The target is a subunit of the mitochondrial inner membrane import translocase from spider mites (Tetranychidae), or possibly one domain of that protein.

Target sequence: MAEQLNQFQKTELMDKLKQEIAMENFKELIRQMSEKCYKKCVSKPGAKLDSSETKCLNFCVDNYMDAWTKISRAYGSRIQRDA

The site is almost entirely helical. It presents nonpolar and aromatic side chains, including I21, F26, L29, Y64, W68, I71 and Y75, together with the basic residues K18, K36, K40 and R78. The binder is an 86-residue minibinder that meets this surface with three helices.

Starting design: LLNLFERFKEFMKLLDKLLEKIAKIIGKGGVDLEEIIEIALEDFKVIMKLVNLVVDADDDDDDDDIDEAFDKVDDTIDESVKKYKQ

Backbone model:
Amino acid sequence: MAEQLNQFQKTELMDKLKQEIAMENFKELIRQMSEKCYKKCVSKPGAKLDSSETKCLNFCVDNYMDAWTKISRAYGSRIQRDA
Amino acid sequence: LLNLFERFKEFMKLLDKLLEKIAKIIGKGGVDLEEIIEIALEDFKVIMKLVNLVVDADDDDDDDDIDEAFDKVDDTIDESVKKYKQ
């Protein structure tokens, strides 16, 4: 491939890098969220979940994702505004 | 039950906006893709640390702990902004 990238090649490379970074970050997000929520809601990992544990897990996941969304948005907005 | 694919799509949209902002701030004189990747990974680690801090405080159900967590979020974000200004 050419050592100097044209504008189209730079856009495609950036999109591919974004996909790879997003996949790695998504895996880490899932790992940390699962660890927190299972510790909070499930006392026996690997056992079948009852309806109470399932409700707890769904609420925990929704709350964690909501916090993640709000904090990541605030982080990006502060960088755009103040930097 | 929202499946992981829907949550992944939402995450991708937020990450895309963050990466675009980082690239514009850092790459005003040109784009260094390796530097952009390393910065995005560090920002994600900071974001995950802040999320866990807030979630842990919310589990305590103590309003003072929640307020303290958000103060640390603000301080940490201020510190990250200083990195971009350099």

All structures and binding outcomes described here are computed, with no affinity measurement behind them. Each variant is built on and compared with the working design, the best binder up to that point, which is replaced only when a variant improves on it.

## Variant 1: R7Q/F44Q/Y84F

Binder R7 only grazes target F26, D62 and M65, while binder F44 rests against target N25 and E28, and binder Y84 against target I79. Changing all three is predicted to be damaging. The variant cannot be placed reliably on the target. Loss of the ring at position 44 may contribute, but the changes are not separable.

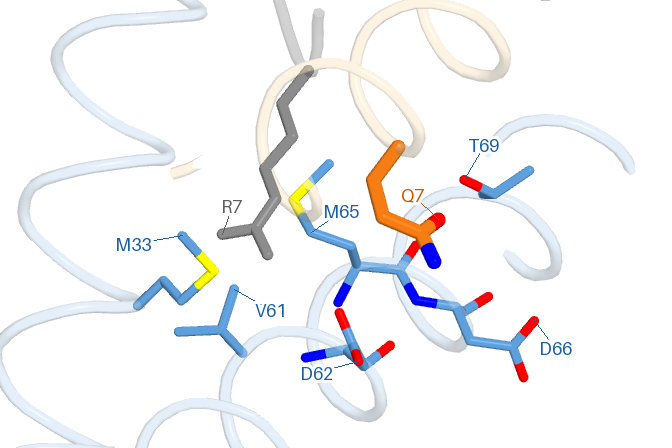
R7Q, with the variant overlaid on the earlier pose, showing the old side chain in gray, the new in orange, and target residues including D62 and M65 in blue. Only one of the repeated predictions is pictured each time, with dashes for its possible hydrogen bonds; the discussion ignores those that don't recur across predictions.

## Variant 2: F8L

F8, in the binder's first helix, lies against target F26. Leucine is predicted to be tolerated, though it brings no gain and is not adopted. L8 keeps the same partner, which suggests that this contact needs nonpolar surface more than an aromatic ring.

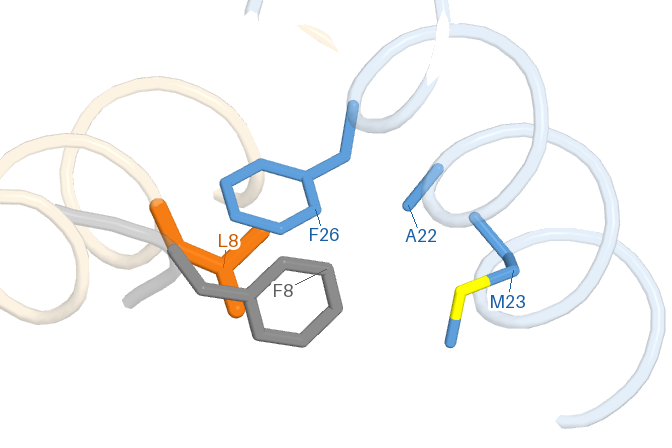
F8L beside target A22, M23 and F26.

## Variant 3: I47R

In the second helix, binder I47 contacts target S72 and Y75. The arginine variant comes out level in the prediction, and isoleucine stays. R47 still meets target Y75 and hydrogen bonds to the backbone of target S72, but binder D43 loses its hydrogen bond to that tyrosine. Arginine's long aliphatic stem probably stands in for isoleucine, with polar gains and losses roughly cancelling.

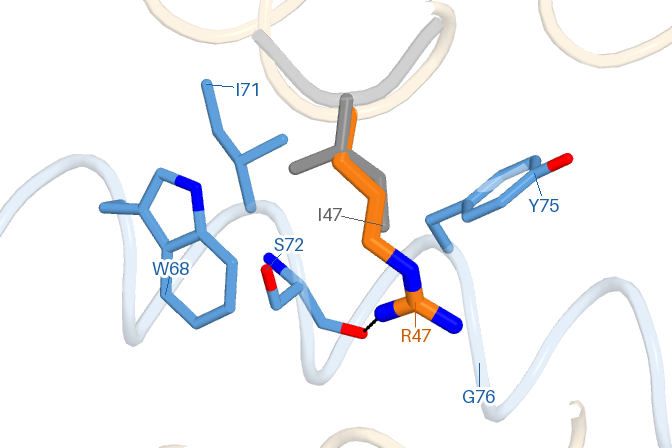
I47R among target W68, S72 and Y75.

## Variant 4: F44D

Binder F44, the neighbor of target N25 and E28, now changes alone. The predicted effect is negative, and no dependable bound structure emerges. Aspartate removes a broad nonpolar surface and would bring a negative charge near target E28, either of which could account for the result.

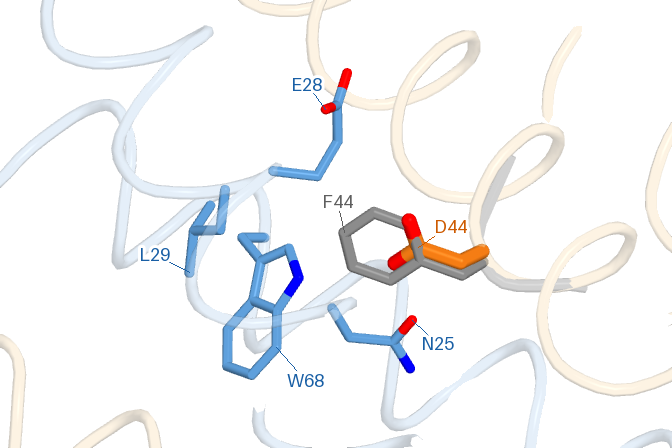
F44D with target N25, E28, L29 and W68.

## Variant 5: F11A/L50Y/S80I

Binder F11 sits among target A22, N25, F26, L29 and W68. Binder L50 touches target I71, and binder S80 hydrogen bonds to target Y75. The combination is inferior by the score, and its contacts are uncertain. A cavity at position 11, crowding at 50 and a lost hydroxyl at 80 are all plausible causes.

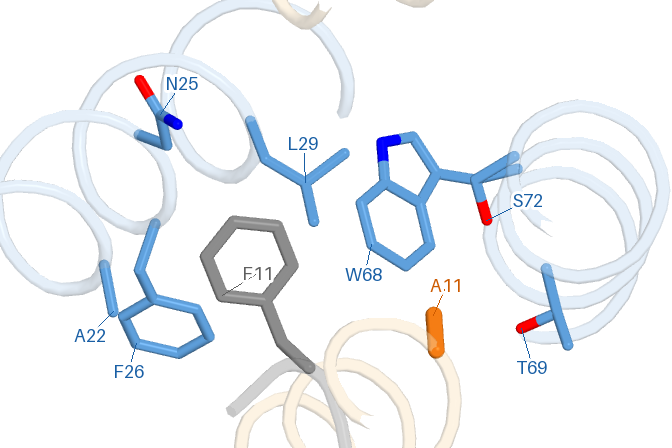
F11A overlaid on the earlier pose, near target A22, F26, L29 and W68.

## Variant 6: I77P/D78M/S80G

These changes all fall in the third helix. Binder I77 leans on target Y75 and R78, binder D78 forms a salt bridge with that arginine, and binder S80 hydrogen bonds to the tyrosine. The variant comes out behind in the prediction, without a trustworthy pose. Proline and glycine both tend to destabilize helices, which may compound the removal of the polar contacts.

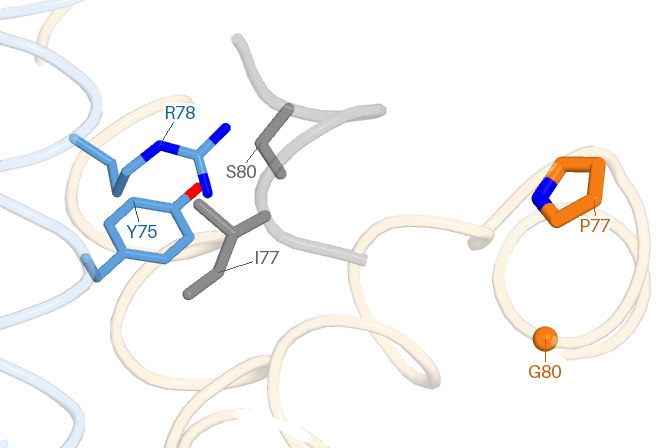
I77P and S80G overlaid on the earlier pose, beside target Y75 and R78.

## Variant 7: F8P/N52K/D78V

Binder F8 meets target F26, and binder D78 pairs with target R78. Binder N52 hydrogen bonds to target Q32 and Y64 and touches target K36. Together, the replacements are predicted to be damaging. The binding geometry is unresolved, leaving several possible reasons: proline in the first helix, a new positive charge near target K36, or the missing salt bridge.

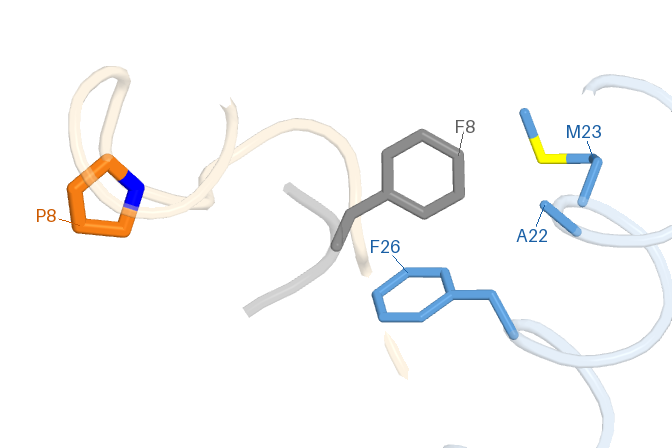
F8P overlaid on the earlier pose, next to target A22, M23 and F26.

## Variant 8: V54D

Binder V54 makes a nonpolar contact from the second helix to target I71. With aspartate there, the predicted effect is strongly negative. No reliable complex is obtained, but the likely penalty is that of stripping water from a carboxylate beside an isoleucine, which offers no compensating interaction.

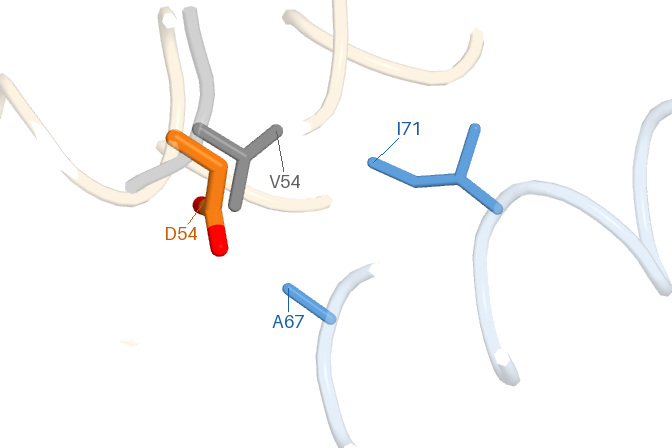
V54D opposite target A67 and I71.

## Variant 9: R7M/M48T/N52S

The working design is still the starting sequence, in which R7 skims target F26, D62 and M65. Binder M48 contacts target L29, Q32 and Y64, and binder N52 hydrogen bonds to the latter two. This variant comes out ahead in the prediction and becomes the working design.

M7 settles against target F26, L29, M65 and W68, and binder L4 also reaches target M65. The two shortened side chains do less than before: T48 retains target L29, and S52 only brushes target K36 and Y64. Methionine plausibly suits its hydrophobic surroundings better than arginine does, although no variant isolates its contribution.

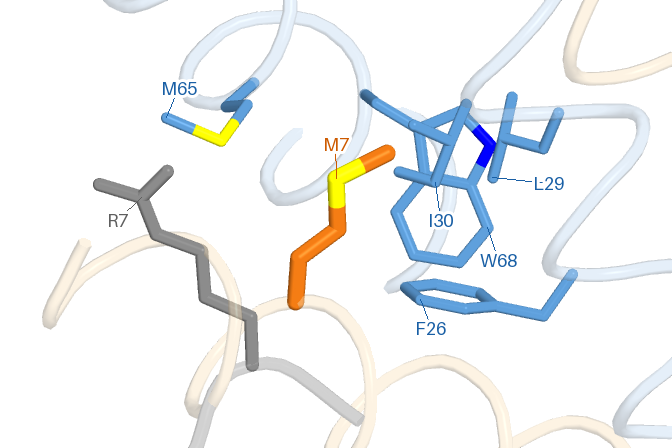
R7M, with the old binder overlaid on the new pose, among target F26, L29, M65 and W68.

## Variant 10: T48L

The binder's new T48 touches target L29. Leucine is equivalent by the score, so threonine is kept. L48 additionally reaches target Q32, while other contacts are both gained and lost. The position appears to accept either a small polar side chain or a larger aliphatic one.

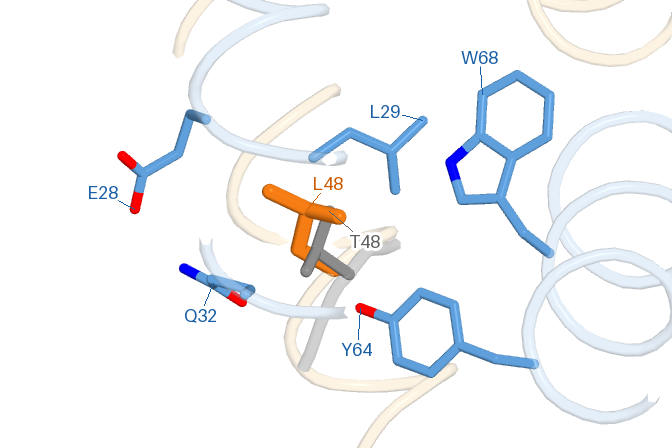
T48L near target L29, Q32, Y64 and W68.

## Variant 11: L4E

Near the start of the first helix, binder L4 rests on target M65. Glutamate is predicted to be severely damaging, and the binder's placement becomes uncertain. A charged group is probably a poor match for the hydrophobic patch formed by target F26, I30 and M65.

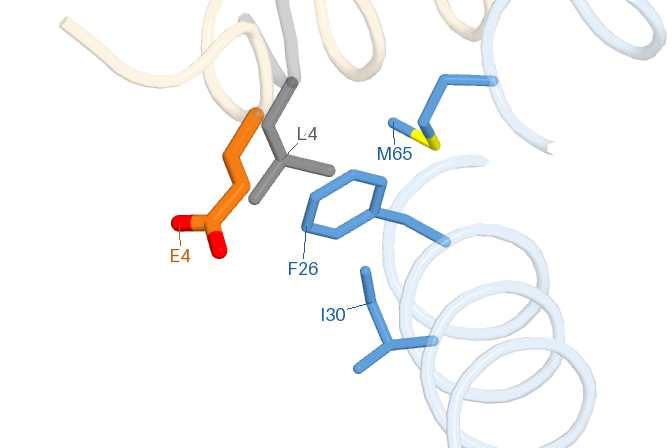
L4E facing target F26, I30 and M65.

## Variant 12: M12A/I47E/L50M

Binder M12 contacts target A22, binder I47 lies among target W68, S72 and Y75, and binder L50 meets target I71. The variant comes out far behind in the prediction.

A12 has no consistent partner, whereas E47 still touches target S72 and Y75, and M50 spans target I71 and Y75. Lost packing at position 12 or a partly buried carboxylate at 47 could be responsible. Since arginine is tolerated at 47 in the starting design, a general intolerance of charge there is unlikely.

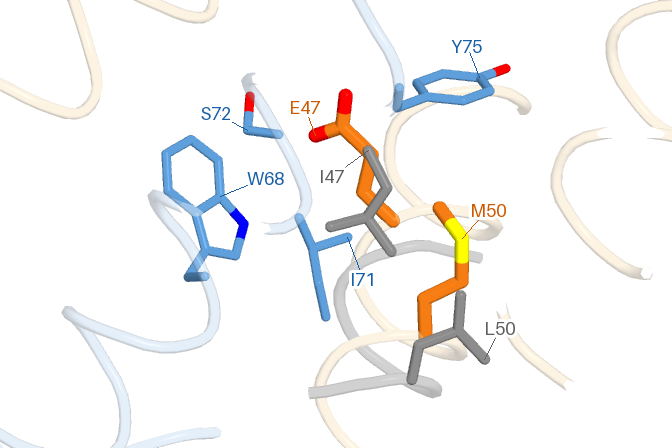
I47E and L50M alongside target W68, I71, S72 and Y75.

## Variant 13: V51A

Binder V51 is surrounded by target Y64, A67, W68 and I71. Trimming it to alanine is predicted to be advantageous, and the change is carried forward. A51 keeps all these partners except I71, which binder I47 now reaches, and binder T48 gains a hydrogen bond to target W68. The smaller residue may let the second helix seat better against the aromatic rings, outweighing losses such as the contact between binder V54 and target I71.

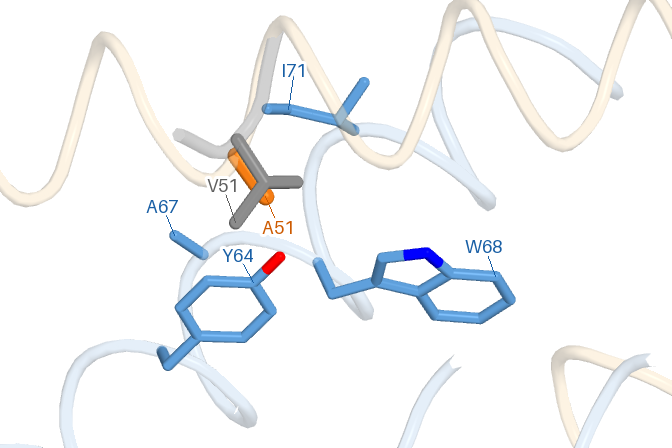
V51A amid target Y64, A67, W68 and I71.

## Variant 14: F70Y

F70, in the binder's third helix, has no persistent contact with the target. The predicted effect of tyrosine is neutral, and the working design is unchanged. Y70 comes only just within reach of target A67, K70 and I71, so its hydroxyl is probably too peripheral to matter.

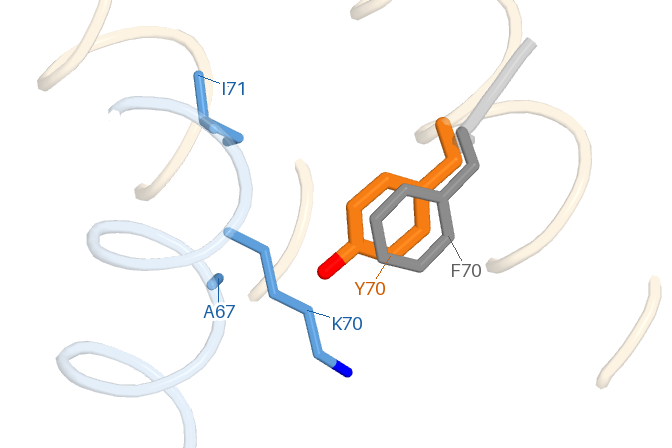
F70Y with target A67, K70 and I71.

## Variant 15: L14I

From the first helix, binder L14 touches target S72 and Y75. Its isomer isoleucine is superior by the score and enters the working design. I14 contacts target W68 and T69 instead. Binder M7 gains target M33 and binder F11 gains target L29, while binder L4 leaves target F26 and M65. Branching closer to the backbone may shift how the whole helix fits.

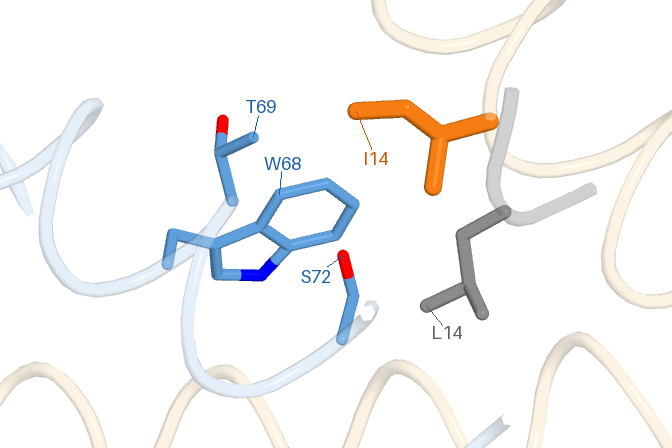
L14I, with the old binder overlaid on the new pose, near target W68, T69 and S72.

## Variant 16: I77V

Binder I77 lies against target Y75 and R78, and valine shortens it by one carbon. The variant is markedly inferior by the score and is not retained. V77 keeps both partners and adds target I79, so the local contacts do not explain the decline. Distant contacts also rearrange, including the loss of binder F11 from target L29, which may indicate a wider change in fit.

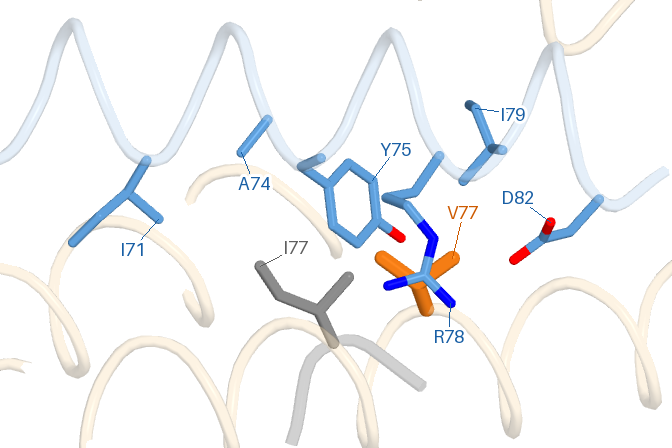
I77V beside target Y75, R78 and I79.

## The final design and the target's preferences

The best design overall is variant 15, which carries R7M/L14I/M48T/V51A/N52S and comes out far ahead of the starting design in the prediction.

Final design: LLNLFEMFKEFMKILDKLLEKIAKIIGKGGVDLEEIIEIALEDFKVITKLASLVVDADDDDDDDDIDEAFDKVDDTIDESVKKYKQ

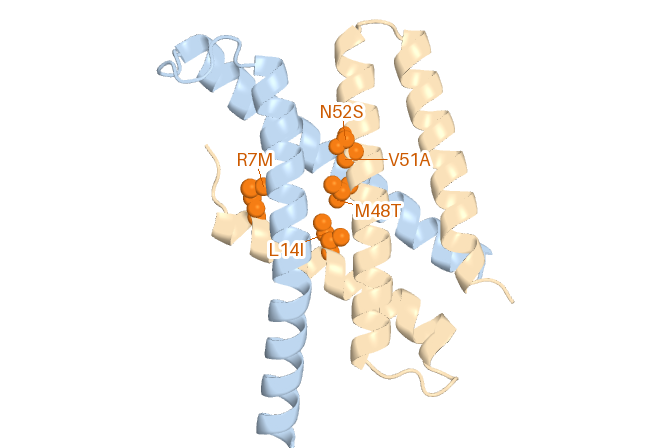
The whole final complex, with the target in pale blue, the binder in pale orange and the side chains that differ from the start as orange spheres.

The predictions favor a largely hydrophobic interface, modelled with confidence in the final design. On the first helix, binder M7, F8, F11 and I14 cover the region around target F26, L29, M65 and W68. Nonpolar side chains suit this face, with leucine acceptable at 8 and isoleucine preferred to leucine at 14. On the second helix, binder F44, I47, T48 and A51 gather around target W68. Here the predictions favor keeping the ring at 44 and a small residue at 51, while 47 and 48 allow some variety. On the third helix, position 77 meets target Y75 and R78 and strongly prefers isoleucine to valine.

Polar contacts complete the modelled interface, although none is tested by changing its residue alone. Binder D43 and S80 hydrogen bond to target Y75. Binder D16, D56 and D59 pair with target K18, K36 and K40, respectively, and binder D74 and D78 with target R78.

The predictions therefore favor leaving acidic groups opposite these basic residues and keeping them out of binder positions 4, 44 and 54. Proline or glycine within the helices, glutamate at 47 and alanine at 11 or 12 also appear best avoided, though that evidence comes only from combined changes.